Biochemist: What surface does the binder cover on this Aeromonas protein of the PD-(D/E)XK nuclease superfamily?

Structural biologist: It covers the target's N-terminal loop and the following strand, neighbouring strands, and the C-terminal helix and tail. All structures and binding effects here are computed, presumably reasonable guesses rather than measurements.

Biochemist: The target sequence is MYGLKAISAFVINHPIYGLTRIEPHQQQVSGSVDRKFPFFLQSAYKAPEPNVIILIEGQGHKKAAFEWLKTESAKCTTKNIKCFDLADFTLWI

The starting 88-residue minibinder is MEHITREDLKRLSPRDRELFMEVIMGMPKNADDPDEYAEALRRLRRILVKRVKNVPDEEKEALVEAFRKLDPELADFVKEVFAELRAQ

Structure prediction before any mutation:
């Protein structure tokens, strides 16, 4: 049996944007992870990296929750936190 | 912490990058929970089986090497699944 790690995030040393933690989350049904958005934001605050991308993959028709997360992420003054979908992340690379 | 470079990701085609991300999102949240771990392995295998035909043989090495940057055991798992599916 393989000894896989519990990997829920990874770090990119981006030549333009610097050391950035990517925290991907997948919605399997509409809005399934929306309740966890405050926890994702709390995790991003605690992360050691100066830049964090909270990556939400999958279709959520709860646009207000996604916009809330974007707005709250932008309020952080101690580090750069962004909320991306996969298209945003593809452009960011 | 597991580090990967932008260049490692850029070596992957856009479709292979999507597969890379899907695998990462399917990793176990708690590797010490045997039920969660077993379910994660089944989930990862399902993802790979579904996508393997869309990964040209010449691109498989770069994908495995990107996984190796994060977890050598994950890279070995992916490599073995690719080999198993090729034998079918």
């Amino acid at each position: 049996m393989y000894g896989l790690k519990a990997i829920s995030a990874f770090v990119i040393n981006h030549p333009i944007y610097g050391l950035t933690r990517i925290e991907p989350h997948q919605q399997q049904v509409s809005g399934s992870v929306d309740r966890k958005f405050p926890f994702f934001l709390q995790s991003a605050y605690k992360a050691p990296e100066p830049n964090v991308i909270i990556l939400i993959e999958g279709q959520g028709h709860k646009k207000a929750a996604f916009e809330w997360l974007k707005t709250e992420s932008a309020k952080c003054t101690t580090k750069n936190i962004k909320c991306f979908d996969l298209a945003d992340f593809t452009l960011w690379i | 912490m597991e580090h990967i470079t932008r260049e490692d990701l850029k070596r992957l085609s856009p479709r292979d990058r999507e597969l890379f991300m899907e695998v990462i999102m399917g990793m176990p949240k708690n590797a010490d929970d045997p039920d969660e771990y077993a379910e994660a392995l089944r989930r990862l295998r399902r993802i790979l089986v579904k996508r393997v035909k869309n990964v040209p043989d010449e691109e498989k090495e770069a994908l495995v090497e990107a996984f190796r940057k994060l977890d050598p055991e994950l890279a070995d798992f992916v490599k073995e699944v690719f080999a198993e599916l090729r034998a079918q």

What does the first round's mutation, D76H, do?

Structural biologist: Binder D76, in helix 5, only grazes target Y2. Predicted binding is about unchanged. Histidine rests against the tyrosine, apparently to little effect, so the starting sequence remains the working design.

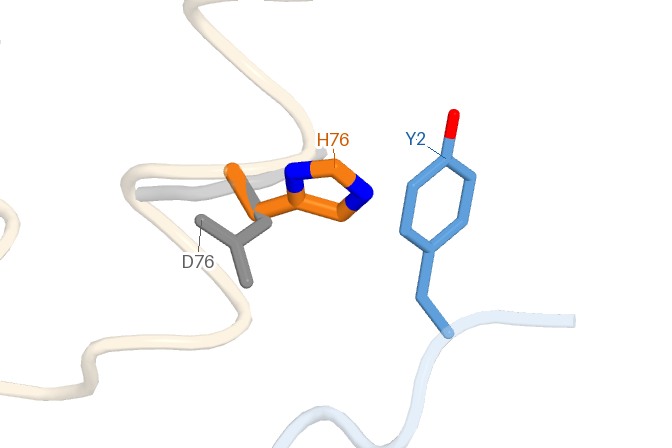
D76H beside target Y2, with the old side chain gray, the new one orange and target residues blue. These views use one predicted model apiece and draw its polar contacts as dashes; only those that persist from model to model count as bonds in the text.

Biochemist: What about M21S with D71E?

Structural biologist: Binder M21, in helix 2, lies against target F10 and F89, while loop residue D71 hydrogen-bonds to the backbone of target K5. The pair is predicted to be neutral and is not kept. The binder shifts, with serine hydrogen-bonding to target T90 and glutamate forming a salt bridge with K5. These gains may offset lost contacts, including binder E2's own bridge to that lysine.

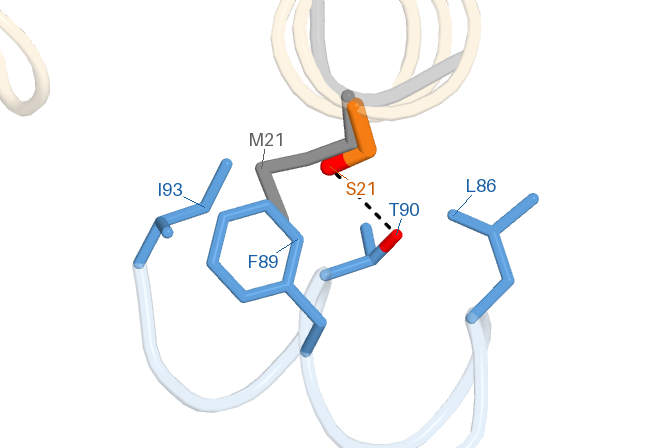
M21S near target F89 and T90, with the old binder laid onto the new pose.

Biochemist: And I4W with M21Y?

Structural biologist: Binder I4 touches target F10 and makes a backbone hydrogen bond with V11; M21 meets the same phenylalanine. Predicted binding is weaker, and no reliable pose emerges. Two bulky rings may crowd F10, though either could be responsible.

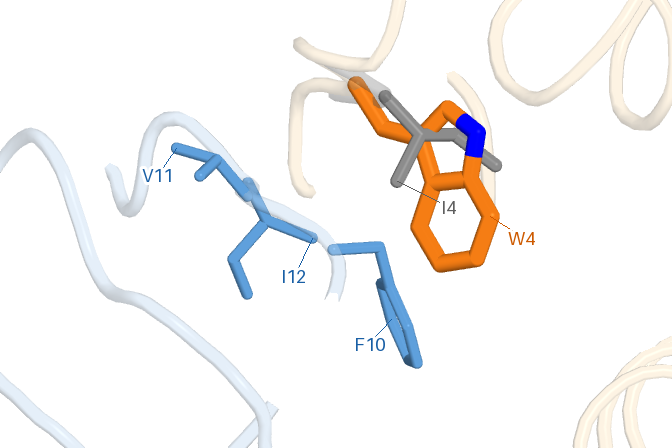
I4W with target F10, V11 and I12.

Biochemist: How does L41V fare?

Structural biologist: Binder L41, in helix 3, contacts target L4. Computed binding stays about level, and leucine stays. The shorter valine hardly reaches L4, suggesting that this contact has some slack.

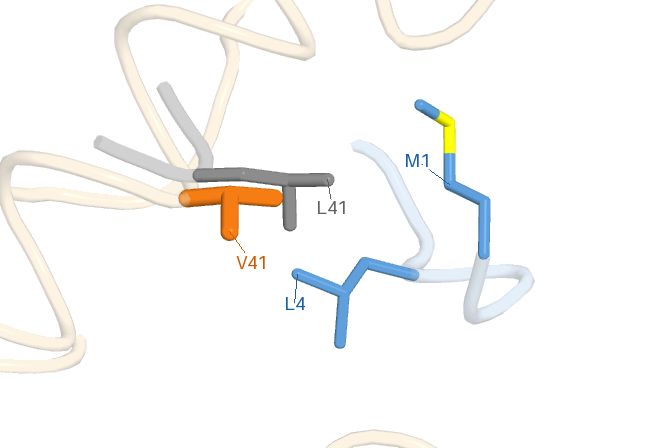
L41V near target M1 and L4.

Biochemist: What happens with R6K?

Structural biologist: Binder R6, in helix 1, lies along target H14, P15 and I93 and hydrogen-bonds to the I93 backbone. The mutation is expected to hurt. With no dependable pose, the cause is unclear, but keeping the positive charge is evidently not enough.

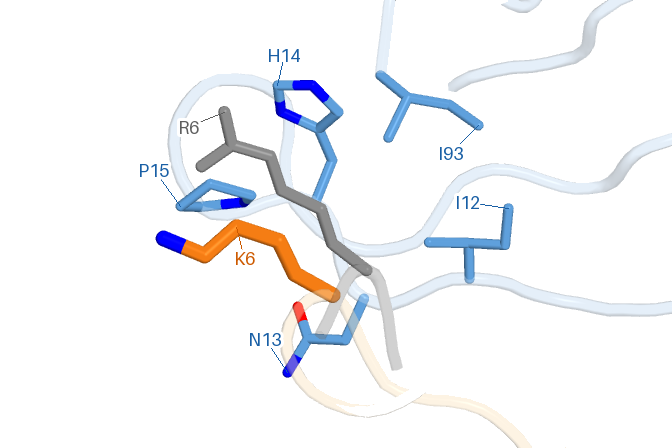
R6K with target H14, P15 and I93.

Biochemist: How about A31Q, E73Q and F77M together?

Structural biologist: Binder A31, in a loop, brushes target L4, K5 and A6. In helix 5, E73 touches target G3 and F77 touches Y2. The trio is predicted to be neutral and is set aside. Q31 gains a hydrogen bond to the target A6 backbone, perhaps compensating for the other two positions losing steady contact.

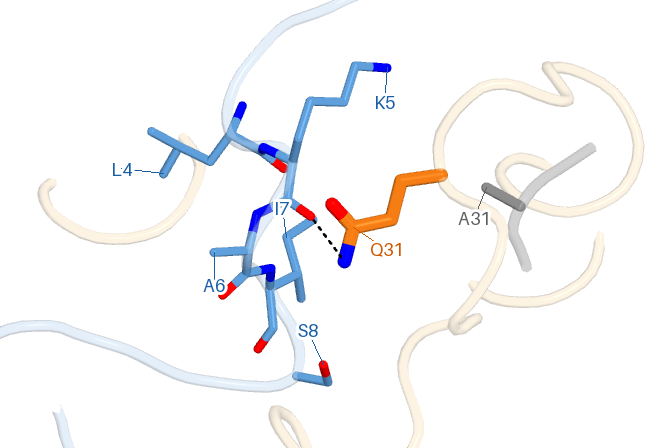
A31Q beside target L4, K5 and A6.

Biochemist: What do M25L and F77Y do?

Structural biologist: Binder M25 spans target P24, H25, Q26 and E57, and F77 sits against Y2. Predicted binding hardly moves, so neither is adopted. Leucine keeps all those neighbours except H25, and tyrosine still meets Y2; similar side chains seem to do similar jobs.

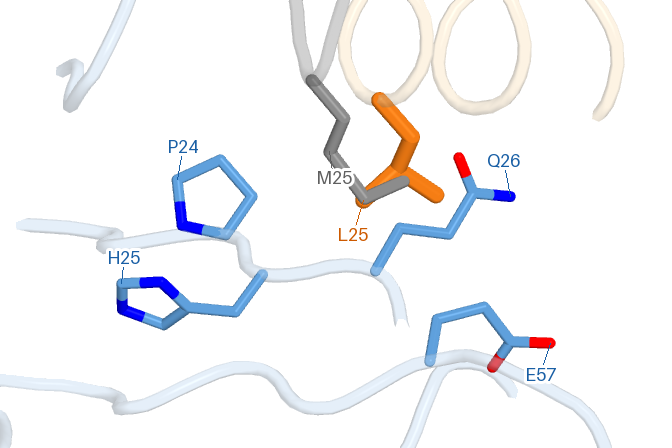
M25L with target P24, H25, Q26 and E57.

Biochemist: And K29N, L41K and E73P?

Structural biologist: Binder K29 skims target A6, L41 touches L4, and E73 touches G3. This variant comes out behind in the prediction, without a trustworthy pose. Lysine may put a charge into nonpolar packing, or proline may disturb helix 5, but the effects cannot be separated.

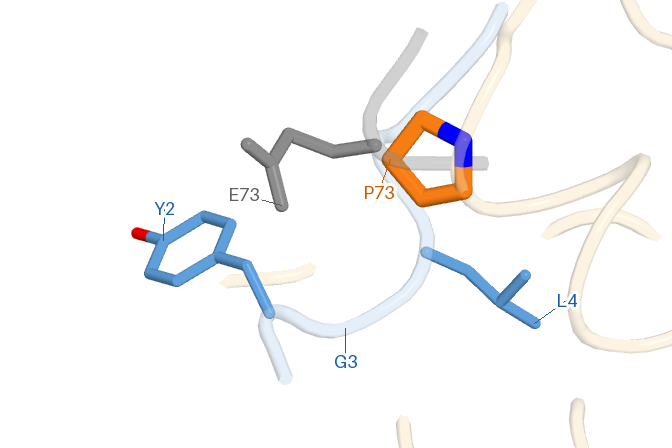
E73P near target Y2, G3 and L4.

Biochemist: What if R6E accompanies L41V?

Structural biologist: Binder R6 contacts target H14, P15 and I93, and L41 contacts L4. Computed binding goes down, and the pose is uncertain. Since L41V alone is neutral, suspicion falls on glutamate, which may sit poorly near the carboxylate at the end of the target chain.

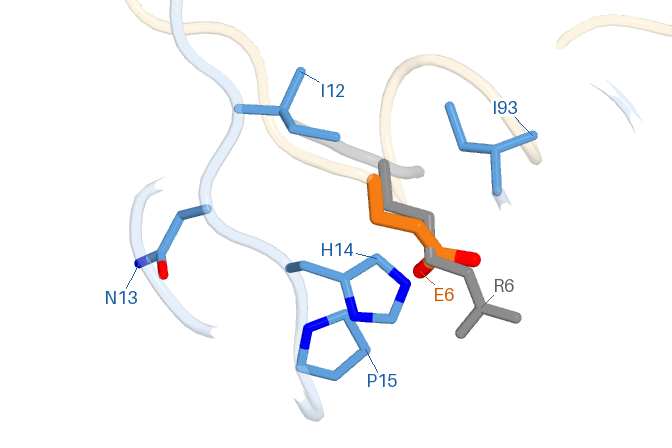
R6E with target H14, P15 and I93.

Biochemist: And R6A with M25K?

Structural biologist: The arginine lies against that same target patch, and the methionine covers target P24 through Q26 and E57. Predicted binding is much the same, and the working design stands. Alanine scarcely reaches the patch, while lysine retains H25 and Q26. So arginine looks dispensable, at least in this pairing, and lost contacts alone do not explain R6K.

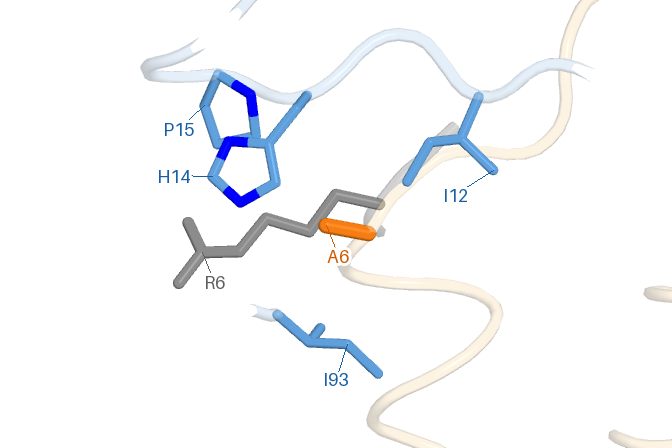
R6A near target H14, P15 and I93.

Biochemist: What comes of E2W, M21N and Y37I?

Structural biologist: Binder E2 forms a salt bridge with target K5 and a backbone hydrogen bond with V11. M21 touches target F10 and F89, and Y37 hydrogen-bonds to the target backbone from Y2 to L4. The set is predicted to be deleterious. No convincing pose results; removing a charge pair, nonpolar packing and a hydrogen-bonding side chain at once may be too much.

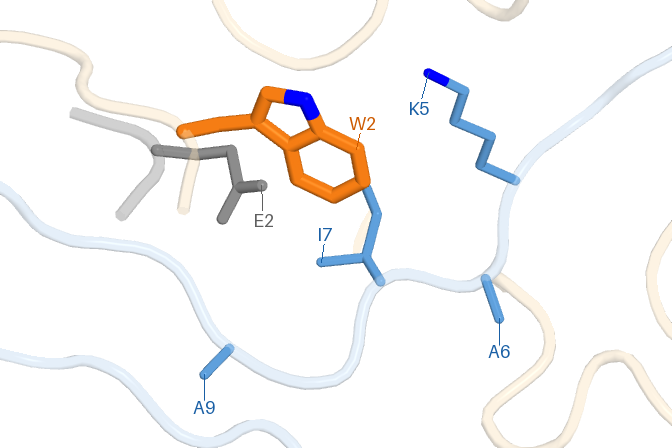
E2W near target K5, A6, I7 and A9.

Biochemist: How do R6W and E22R fare?

Structural biologist: Binder R6 covers target H14, P15 and I93, whereas E22, in helix 2, has no lasting target contact. Predicted binding is stronger, and both enter the working design. Tryptophan offers the patch a broad, uncharged face. R22 forms a salt bridge with target E57 and touches L86, while binder R17 now reaches target T90. Packing and charge pairing could both contribute.

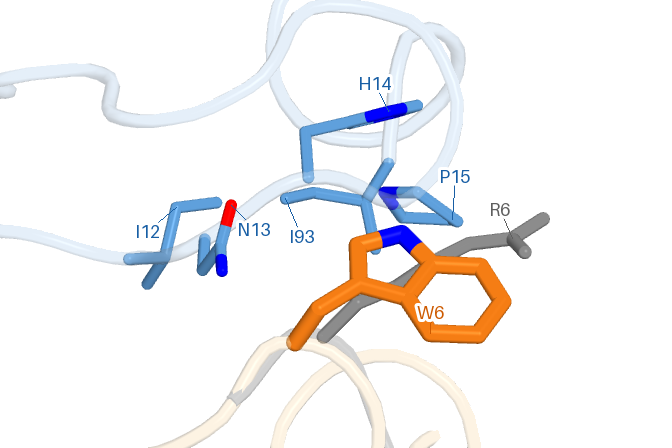
R6W with target H14, P15 and I93.

Biochemist: What about E18L, P28M and E73L?

Structural biologist: Binder E18 touches target L86, P28 touches L4, and E73 touches G3. Computed binding drops sharply, leaving no credible pose. Losing proline might loosen the binder loop beside L4, but no single mutation can be blamed.

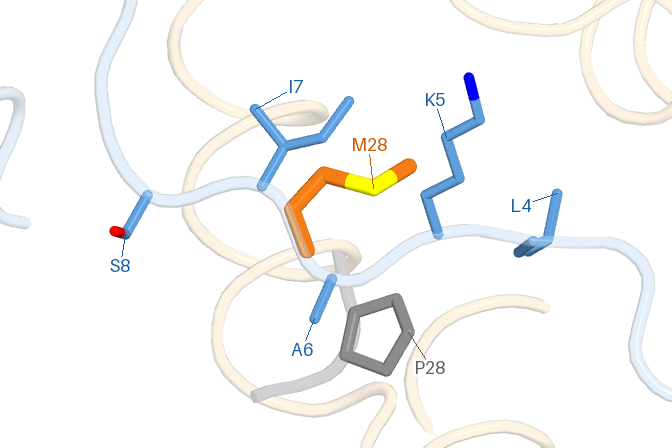
P28M near target L4, K5 and A6, with the variant laid onto the earlier design's pose.

Biochemist: And R17I with F20R?

Structural biologist: Binder R17 hydrogen-bonds to the backbone of target T90 and lies against T90 and I93; F20 just reaches target F10. The pair comes out far behind in the prediction, with no reliable placement. Isoleucine cannot supply arginine's hydrogen bond, and R20 would bring charge toward a nonpolar ring; either might be costly.

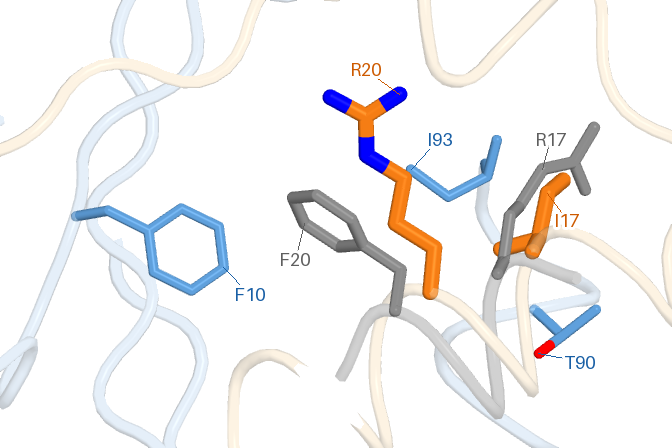
R17I and F20R with target F10, T90 and I93.

Biochemist: What does I4V do?

Structural biologist: In the working design, binder I4 touches target F10 but has lost its backbone hydrogen bond to V11. Predicted binding is much stronger, and valine is carried forward. It keeps F10 and restores that bond, while binder E2 reaches target I12 and N13. One less carbon probably lets the binder's backbone settle against the target strand.

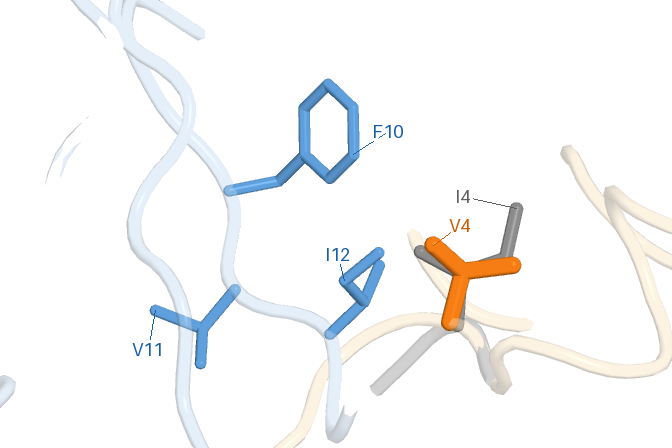
I4V with target F10, V11 and I12.

Biochemist: And E73L by itself?

Structural biologist: Binder E73 now touches target G3 and L4. The mutation is expected to hurt and is dropped. Leucine keeps only G3, and binder E2 loses target I12 and N13. A polar side chain may suit this stretch of target backbone better, consistent with glutamine being tolerated earlier.

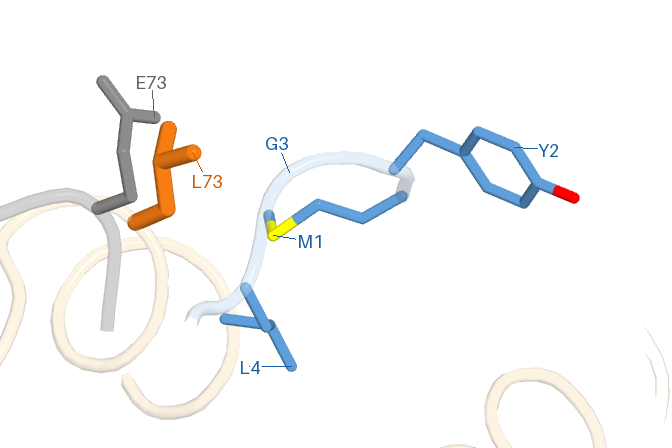
E73L near target Y2, G3 and L4.

Biochemist: What about D16N, A31P and Y37Q?

Structural biologist: Binder D16 has no steady target contact, A31 brushes target L4 through A6, and Y37 hydrogen-bonds to the target backbone from Y2 to L4. Computed binding goes up, and all three join the working design. N16 still makes no steady contact, P31 rests on target K5 and A6, and Q37 keeps the bond to L4. Proline may stiffen the binder loop, though the credit cannot be divided.

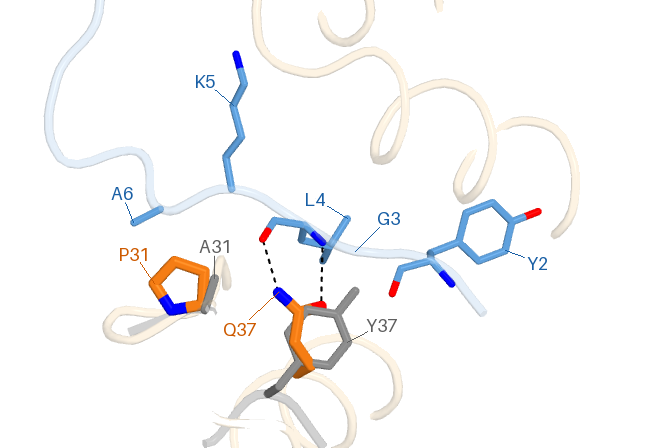
Y37Q and A31P along target Y2 through A6.

Biochemist: And R17M, M21L and D76W?

Structural biologist: Binder R17 holds target T90 and I93, M21 nestles among F10, P24, L86 and F89, and D76 touches Y2. Predicted binding is far weaker. M17 meets target F89 but loses the T90 hydrogen bond, L21 trades L86 and F89 for L55, and W76 stays on Y2. Binder E18 also approaches target E57, a like charge. A poorer fit of helix 2 is a plausible cause.

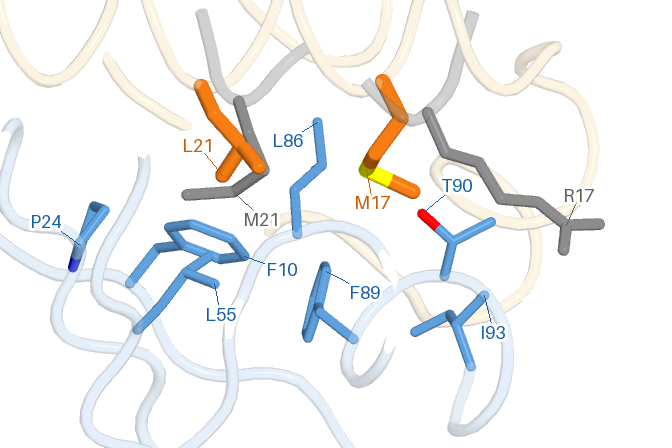
M21L and R17M with target F10, P24, L55, L86, F89 and T90.

Biochemist: Which design is best overall?

Structural biologist: The one carrying I4V, R6W, D16N, E22R, A31P and Y37Q. It has a confidently modelled interface and comes out far ahead of the start in the prediction.

Its sequence is MEHVTWEDLKRLSPRNRELFMRVIMGMPKNPDDPDEQAEALRRLRRILVKRVKNVPDEEKEALVEAFRKLDPELADFVKEVFAELRAQ

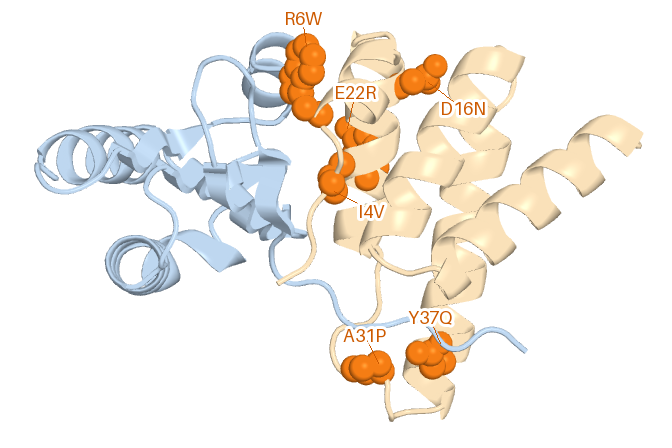
The whole final complex, with the target pale blue, the binder pale orange and side chains that differ from the start as orange spheres.

Biochemist: So what does this target want from a binder?

Structural biologist: The predictions favor backbone pairing with target V11 and a compact valine at binder position 4 beside target F10, the clearest single gain. They favor tryptophan at 6 over target H14, P15 and I93, together with arginine at 22 facing E57. In helix 2, the best design keeps arginine at 17 for the target T90 backbone and methionine at 21 among the nonpolar residues around F10 and F89, though serine there is tolerated alongside D71E.

Along the target's N-terminal loop, the predictions favor nonpolar packing around L4, proline at binder position 31, and polar side chains at 37, 71 and 73 that hydrogen-bond to the backbone. Binder positions 25, 41, 76 and 77 allow some variation.

They argue against lysine at 6 and leucine at 73, and probably glutamate at 6. Bulky rings at 4 and 21, and replacing R17 with a nonpolar residue, also look unfavorable, but that evidence comes only from combined mutations.